Interviewer: How does a nanobody grip a helical surface where acidic side chains lie among leucines, with arginines and a loop nearby? That is the problem posed by this site on a MerR family transcriptional regulator from Micrococcales.

The target sequence is: MASSASGGRLFSISAVAELTGVGVQSLRQYEAHGLVTPSRSEGGTRLFSRRDIARLRRVRELVDVGANLASIGIILDLQDENTSLRNELRRTQ

The starting nanobody is: QVQLVESGGGLVQPGGSLRLSCAASGFTISKYRMGWYRQAPGKQRELVARFNTLIPPYYADSVKGRFTISGDNAKNTVYLQMNSLKPEDTAVYYCNARDRYSDPNDDDDAYWGQGTQVTVSS

This is the structural model for those sequences.
Amino acid sequence: MASSASGGRLFSISAVAELTGVGVQSLRQYEAHGLVTPSRSEGGTRLFSRRDIARLRRVRELVDVGANLASIGIILDLQDENTSLRNELRRTQ
Amino acid sequence: QVQLVESGGGLVQPGGSLRLSCAASGFTISKYRMGWYRQAPGKQRELVARFNTLIPPYYADSVKGRFTISGDNAKNTVYLQMNSLKPEDTAVYYCNARDRYSDPNDDDDAYWGQGTQVTVSS
């Protein structure tokens, strides 16, 4: 049973690098900037969820259009707040 | 186990102030989008304020300039400072936490407190 459906399968940093084409050093840099927050195993190893991978793809898309990492964090927060506020507006109508 | 416990509600006269607290356990508030909602009798629950990490906090137009959301990571607690209270602010106030990295369209990823009553007598 997938009791942690929101957690699902977890991926090592090297597996994420292969799946996304983003280098391991870049993935660590994204974490340091707060763009993704993977969980940790008992031994301290980074474990990424499917949600983390989806967010990393959003980060990579913004890197590809020339945004720096600080701007990406702001853009992601703005995008998510926009979506949330649109959802709130739909609930009141 | 995630738990949000609101406190600080009560009865106050118009123009008065209250400070709501939301003590969180089972997670670290810095990894979550923390917010305050309110529900007046017969009305839908509405977003009042949300703390954001890299952009300014959101405030509903009806509370801008009067309410301030803040967080204390050391106490794992979020506050709503409510000044210049009006009868229209009478409601049950709920603390809300959503994983910062979850899809904002997924309502099932949010945690809610039990609420604290704020009553502003006219």

Designer: It has to match the charges while covering the nonpolar patches. All structures and binding effects here are model predictions, and experiments could disagree. Numbering runs sequentially along each chain, without an antibody scheme.

At the start, the binder's CDR2 lies along the target helix from Gly73 to Leu85. Its CDR3 spans the target's loop at Val36 and Thr37 and the helix out to Asn87, while its framework residues Tyr37 and Leu47 meet target Glu88.

Interviewer: Take T53A, in CDR2, where the threonine only grazes target Asp77. Is it affinity-enhancing, affinity-reducing or neutral?

Designer: Affinity-enhancing, by prediction, so it becomes the best design so far. Alanine also just grazes Asp77, but binder Ile55 now packs against target Glu81, and binder Tyr101 against target Leu35. The smaller side chain may let the loops settle closer.

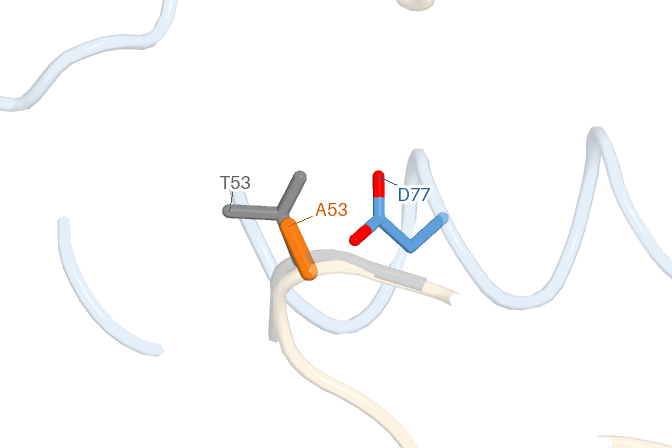
T53A beside target Asp77, with the old side chain gray, the new one orange and target residues blue. Throughout, dashed lines are the polar contacts of just the one model drawn; a bond that most other predictions lack is treated as absent in the text.

Interviewer: In R50S/R100N/P104H, Arg50 starts out bonded to target Glu81 and Ser84. Arg100 pairs with target Asp77, close to the like-charged Arg55, and Pro104 rests on target Asp80 and Thr83. How does affinity change?

Designer: It probably falls sharply, and the model finds no reliable binding position. Removing salt bridges to an acidic helix is a plausible cause, though the proline change could contribute.

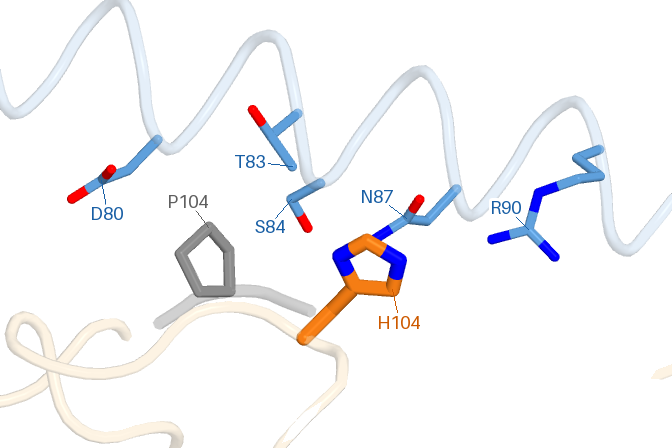
P104H overlaid on the earlier pose, near target Asp80, Thr83 and Asn87.

Interviewer: Does N52H/S102V hurt binding? Asn52 hardly reaches target Glu81, and Ser102, in CDR3, lies against target Arg51.

Designer: No, it is predicted to help, and both edits carry forward. His52 packs on Glu81 and hydrogen-bonds to it, while Val102 keeps the Arg51 contact. That may outweigh the costs: binder Ile55 leaves Glu81, binder Asp106 loses its salt bridge to Arg51, and binder Asp103 nears the like-charged target Asp80.

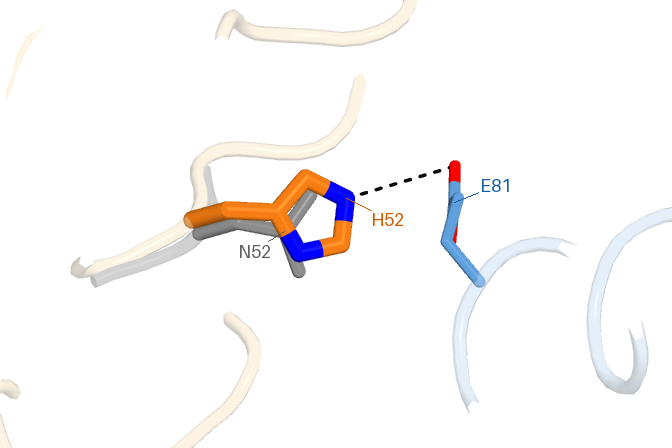
N52H beside target Glu81.

Interviewer: How would you classify I55L/D103A? Ile55 covers target Asp77 and Leu78, and Asp103 is that acid near target Asp80.

Designer: Strongly affinity-reducing in the model, so we drop it. Leu55 touches the same residues and Ala103 removes the repulsion. However, binder Leu54 loses its backbone hydrogen bond to Asp77, and binder Tyr101 lets go of target Gly34 and Leu35. Both loops seem to shift, and either edit could be responsible.

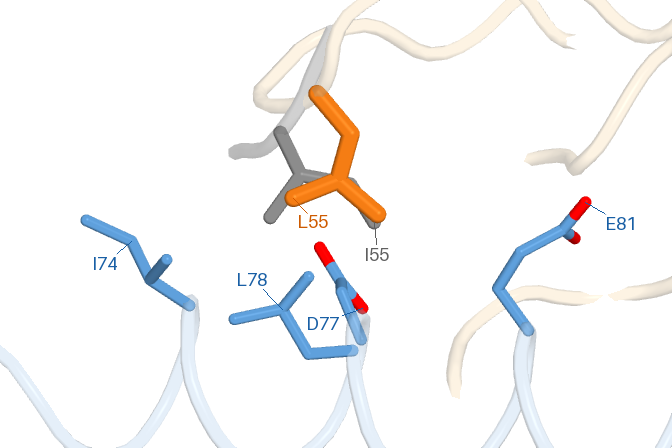
I55L among target Ile74, Asp77, Leu78 and Glu81.

Interviewer: What does D99P/N105D do to affinity? In CDR3, Asp99 has no lasting target contact, and Asn105 brushes target Thr83 and Asn87.

Designer: The prediction is a large drop. Asp105 gains a hydrogen bond to Asn87, but binder Tyr101 loses its hold on target Gly34, Val36 and Thr37. Pro99 stays off the target, yet its rigid backbone may reshape CDR3.

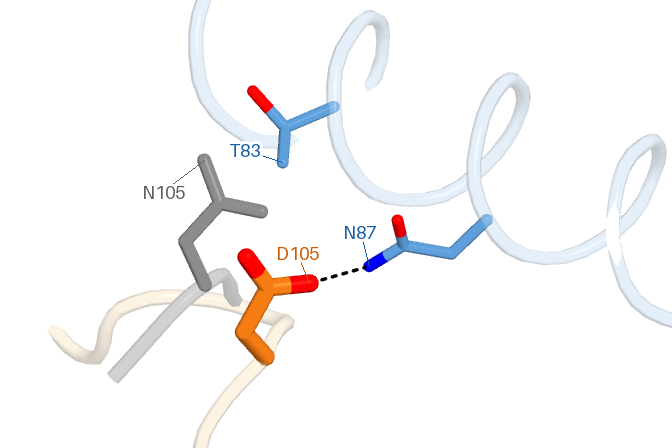
N105D near target Thr83 and Asn87.

Interviewer: Tyr58, in CDR2, packs against target Leu85, and Asn105 has those light contacts. Does Y58I/N105S hurt?

Designer: Yes, modelled binding suffers badly. Ile58 touches target Glu81 instead of Leu85, and Ser105 only skims target Thr83. At target Glu88, binder Arg50 gains a salt bridge while binder Leu47 loses contact. Uncovering the nonpolar Leu85 may be the main cost.

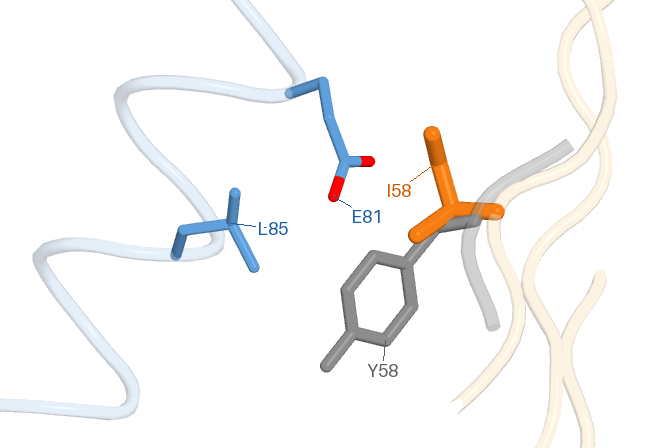
Y58I with target Glu81 and Leu85.

Interviewer: Where does A53I/L54E/D109L fall? Leu54 sits on target Gly73 and Ile74, its backbone bonded to Asp77. Ala53 grazes that same Asp77, and Asp109 grazes target Arg51.

Designer: It is predicted to be heavily affinity-reducing, with no trustworthy pose. Glutamate would put a charge on a nonpolar patch beside an acid, and Ile53 may crowd the loop, but their effects can't be separated.

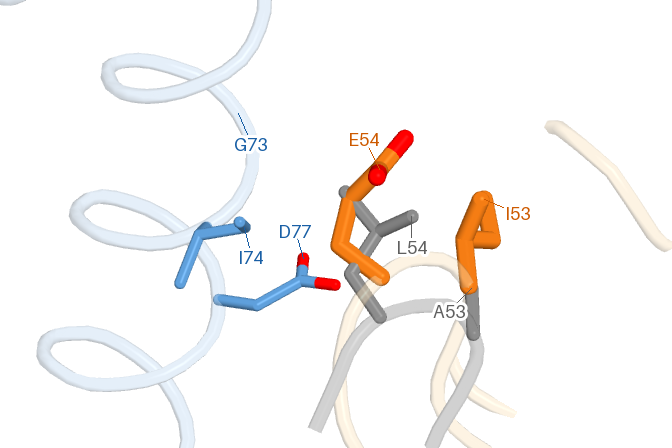
L54E and A53I near target Gly73, Ile74 and Asp77.

Interviewer: Asp108, in CDR3, makes no persistent target contact. How does D108Y change affinity?

Designer: It probably leaves it about the same, so the edit isn't kept. The tyrosine finds no steady partner either, which would explain that, although binder Arg33 gains packing on target Asp80.

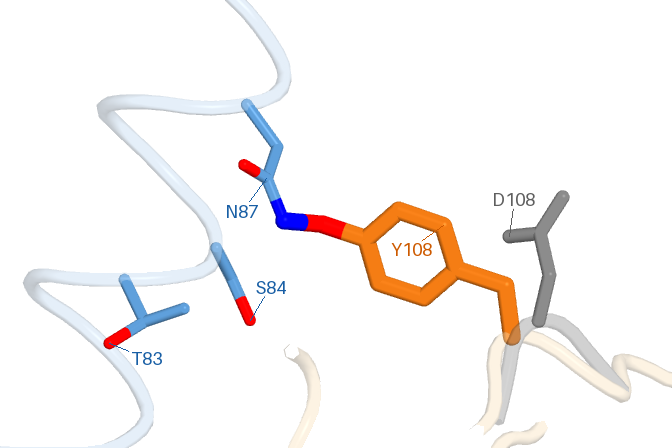
D108Y shown with target Thr83, Ser84 and Asn87.

Interviewer: Is L54D/P104N harmful? It replaces the leucine on target Gly73 and Ile74 and the proline on target Asp80 and Thr83.

Designer: Yes, severely, the model suggests, and no convincing complex forms. Aspartate is a poor cover for Ile74 and could repel target Asp77, while losing proline may loosen CDR3.

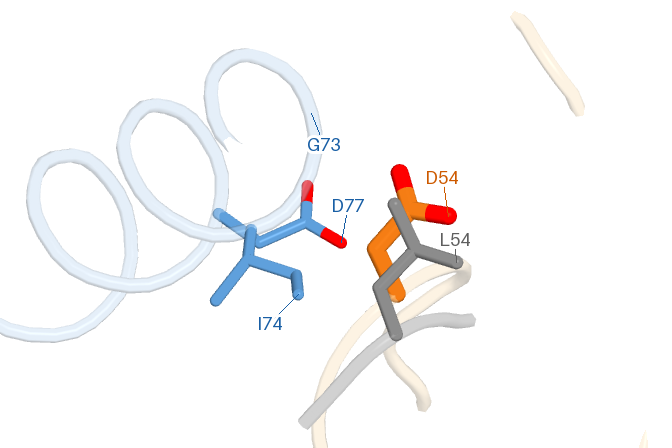
L54D by target Gly73, Ile74 and Asp77.

Interviewer: Classify I55F/Y101F/D107E. Ile55 lies on target Asp77 and Leu78, and Asp107 skims target Arg51. Tyr101 packs along target Gly34 to Thr37 and Arg55, hydrogen-bonding to the Gly34 backbone.

Designer: Markedly affinity-reducing, as computed. Both phenylalanines keep the packing, but Phe101 has no hydroxyl for that bond, and Glu107 makes no steady contact. Binder Arg33, His52 and Leu54 also lose their bonds to target Asp80, Glu81 and Asp77, respectively. New contacts at target Ser84 and Asn87 apparently don't compensate.

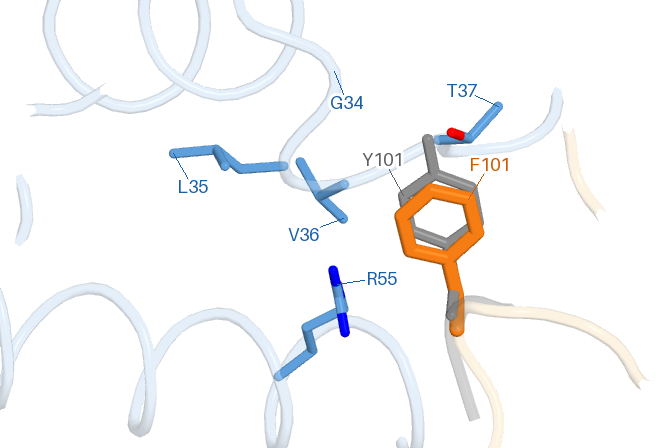
Y101F against target Gly34 to Thr37 and Arg55.

Interviewer: Arg33, in CDR1, forms a salt bridge with target Asp80. Ile55 covers target Asp77 and Leu78, and Val102 meets target Arg51. What happens with R33F/I55L/V102L?

Designer: Affinity probably drops steeply, and the binder's placement becomes uncertain. Phenylalanine can't replace the charge pairing, though I55L, present in another losing variant, is also a suspect.

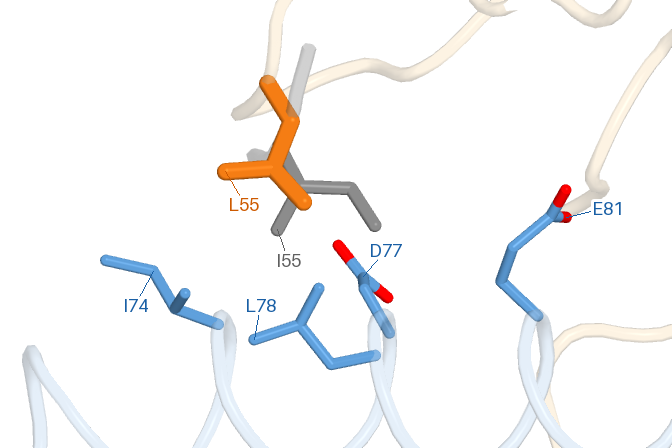
I55L near target Ile74, Asp77, Leu78 and Glu81.

Interviewer: Does Y58M, replacing the tyrosine on target Leu85, hurt binding?

Designer: No, predicted binding is essentially unchanged, and tyrosine stays. Met58 keeps Leu85 covered and also reaches target Glu81. Elsewhere gains and losses mix, with binder Arg33 trading target Asp80 for Ser84. Binder Leu47 leaves target Glu88, as it does with Ile58, so Leu85 coverage better explains the difference, though that variant also carries N105S.

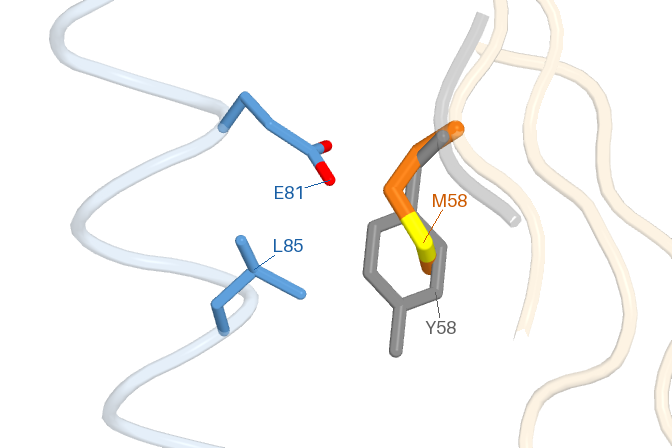
Y58M with target Glu81 and Leu85.

Interviewer: Which class is D108Y/D109G/A110L? Of these CDR3 residues, only Asp109 touches the target, faintly, at Arg51.

Designer: Affinity-enhancing in the prediction, making it the best design so far. Tyr108 now packs on Arg51, while Gly109 and Leu110 have no steady contacts. Binder Asp106 regains its Arg51 salt bridge, binder Asn105 bonds to target Asn87, and binder Ile55 returns to target Glu81. The repulsion between binder Asp103 and target Asp80 also goes. Since D108Y alone is neutral, the neighbouring edits probably matter, perhaps by letting the loop refold.

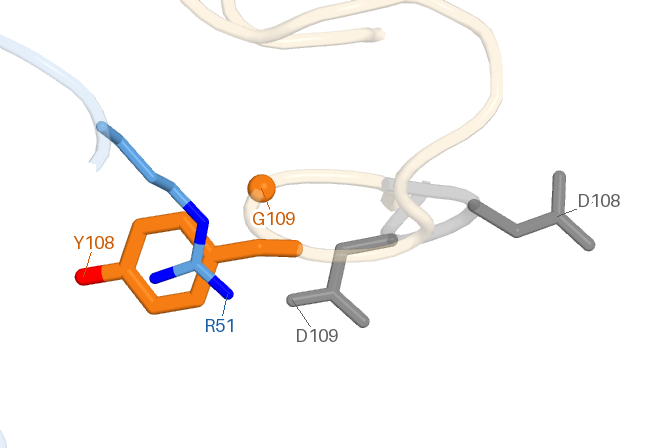
D108Y and D109G near target Arg51, with the old binder overlaid on the new pose.

Interviewer: How does R33S/N105Y/Y108H affect affinity? The old residues pair with target Asp80, hydrogen-bond to Asn87 and pack on Arg51, respectively.

Designer: It probably lowers it greatly, leaving no dependable pose. Serine can't form the salt bridge and the other edits disturb CDR3 contacts, so the blame may be shared.

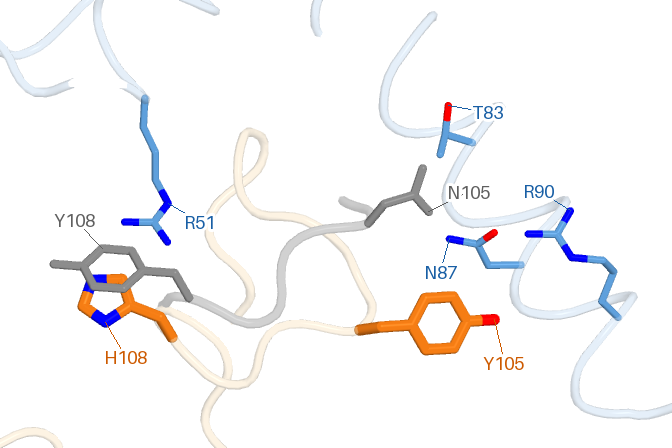
N105Y and Y108H overlaid on the earlier pose, near target Arg51, Thr83 and Asn87.

Interviewer: Does R33Q/R50K hurt? These arginines form salt bridges with target Asp80 and Glu81.

Designer: Yes, the expected loss is large, and the model can't place the binder with confidence. Glutamine is uncharged, and lysine keeps the charge but lacks arginine's reach and broad hydrogen-bonding head. At least one of these arginines seems important.

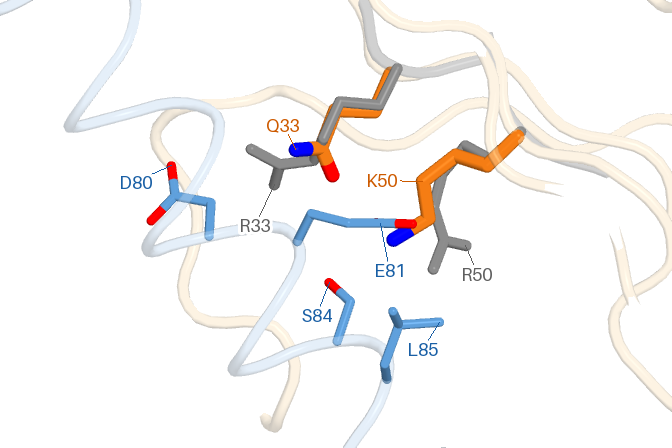
R50K and R33Q overlaid on the earlier pose, near target Asp80, Glu81 and Ser84.

Interviewer: Classify L54M/R100Y/P104S. Leu54 covers target Gly73 and Ile74, Arg100 pairs with target Asp77, and Pro104 rests on target Asp80 and Thr83.

Designer: Sharply affinity-reducing, by prediction, without a credible docked structure. Methionine is still nonpolar, so the lost salt bridge or the more flexible CDR3 may matter more, but nothing isolates them.

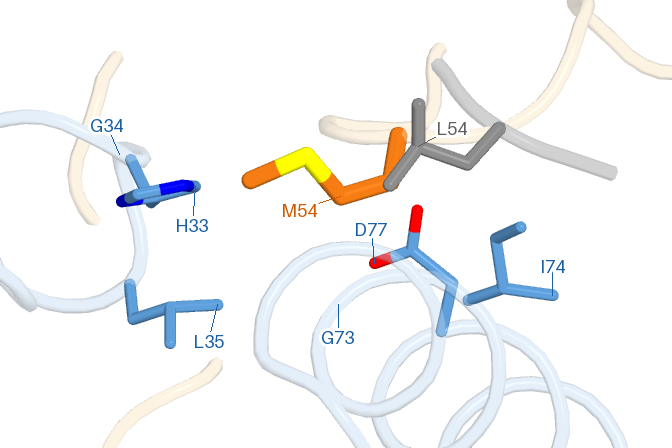
L54M near target Gly73, Ile74 and Asp77.

Interviewer: What about affinity with L54I/D106Q? Leu54 has those same contacts, and Asp106 pairs with target Arg51.

Designer: It probably falls a long way, and the pose is again unresolved. Glutamine gives up the charge pairing, and isoleucine, branching nearer the backbone, may fit the patch poorly.

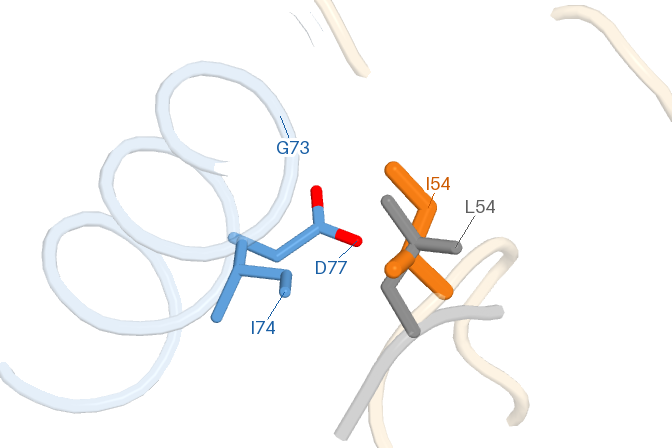
L54I by target Gly73, Ile74 and Asp77.

Interviewer: H52N/A53T restores the starting residues. His52 packs on and bonds to target Glu81, and Ala53 grazes target Asp77. Does it hurt?

Designer: Yes, predicted binding is weaker, so it isn't kept. Asn52 hardly reaches Glu81 and Thr53 still just grazes Asp77, although binder Leu54 gains packing there. This fits histidine and alanine suiting CDR2, even with Val102 in place.

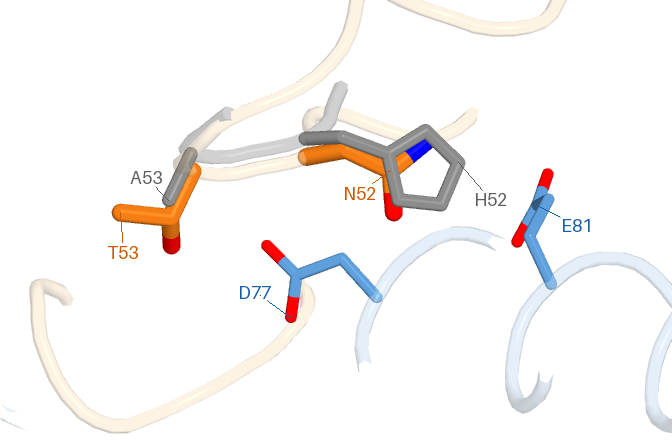
H52N and A53T beside target Asp77 and Glu81.

Interviewer: How do you classify Y101R/P104Y? Tyr101 holds the target's Gly34 to Thr37 loop and Arg55, and Pro104 sits on target Asp80 and Thr83.

Designer: Strongly affinity-reducing in the model, which settles on no firm pose. Arginine would face the like-charged Arg55, and tyrosine may be too bulky for the proline's place.

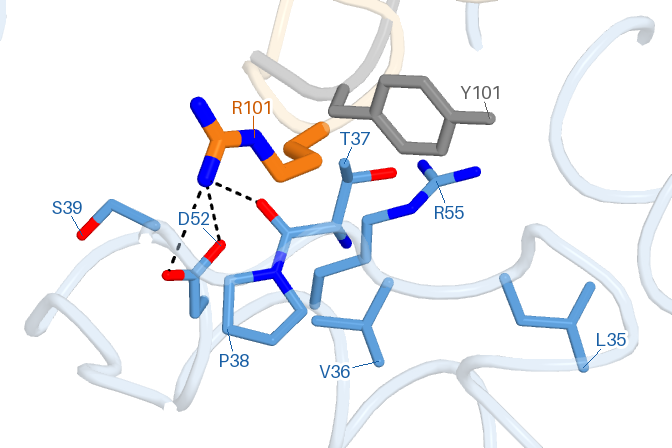
Y101R overlooking target Leu35, Val36, Thr37 and Arg55.

Interviewer: Which design comes out best overall?

Designer: The one carrying N52H/T53A/S102V/D108Y/D109G/A110L. It is predicted to bind far better than the start, with a confidently modelled interface.

Its sequence is: QVQLVESGGGLVQPGGSLRLSCAASGFTISKYRMGWYRQAPGKQRELVARFHALIPPYYADSVKGRFTISGDNAKNTVYLQMNSLKPEDTAVYYCNARDRYVDPNDDYGLYWGQGTQVTVSS

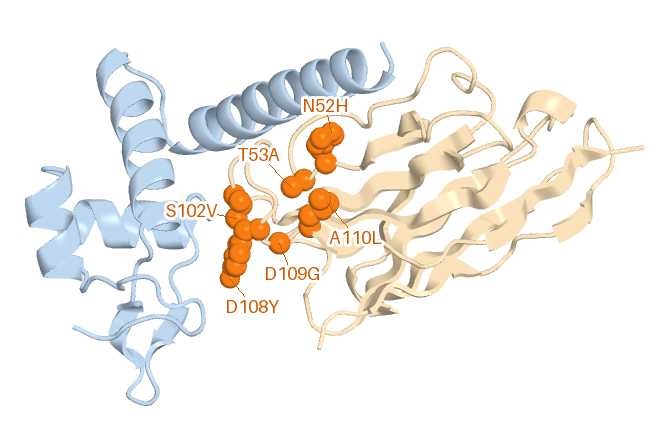
The final complex, with the target pale blue, the binder pale orange and the changed side chains as orange spheres.

Interviewer: So what does this target want from a binder?

Designer: The predictions favor positive and hydrogen-bonding partners along the acidic helix: binder Arg100 for target Asp77, Arg33 for Asp80, and Arg50 with His52 for Glu81. Between them they favor nonpolar cover, with binder Leu54 on target Gly73 and Ile74, Ile55 on Leu78, and tyrosine or methionine at position 58 on Leu85. Binder position 53 does better small.

In CDR3, they favor Tyr101, with its hydroxyl, against the target loop, and compact Pro104 on the helix. Binder Val102, Asp106 and Tyr108 gather around target Arg51, with Gly109 and Leu110 possibly shaping that arrangement. Binder Asn105 bonds to target Asn87, and the framework holds target Glu88 and Arg91.

Avoid stripping out the arginines, putting acids at binder position 54, or assuming that leucine and isoleucine are interchangeable. Those warnings come from variants with several edits, so each position's share remains an inference.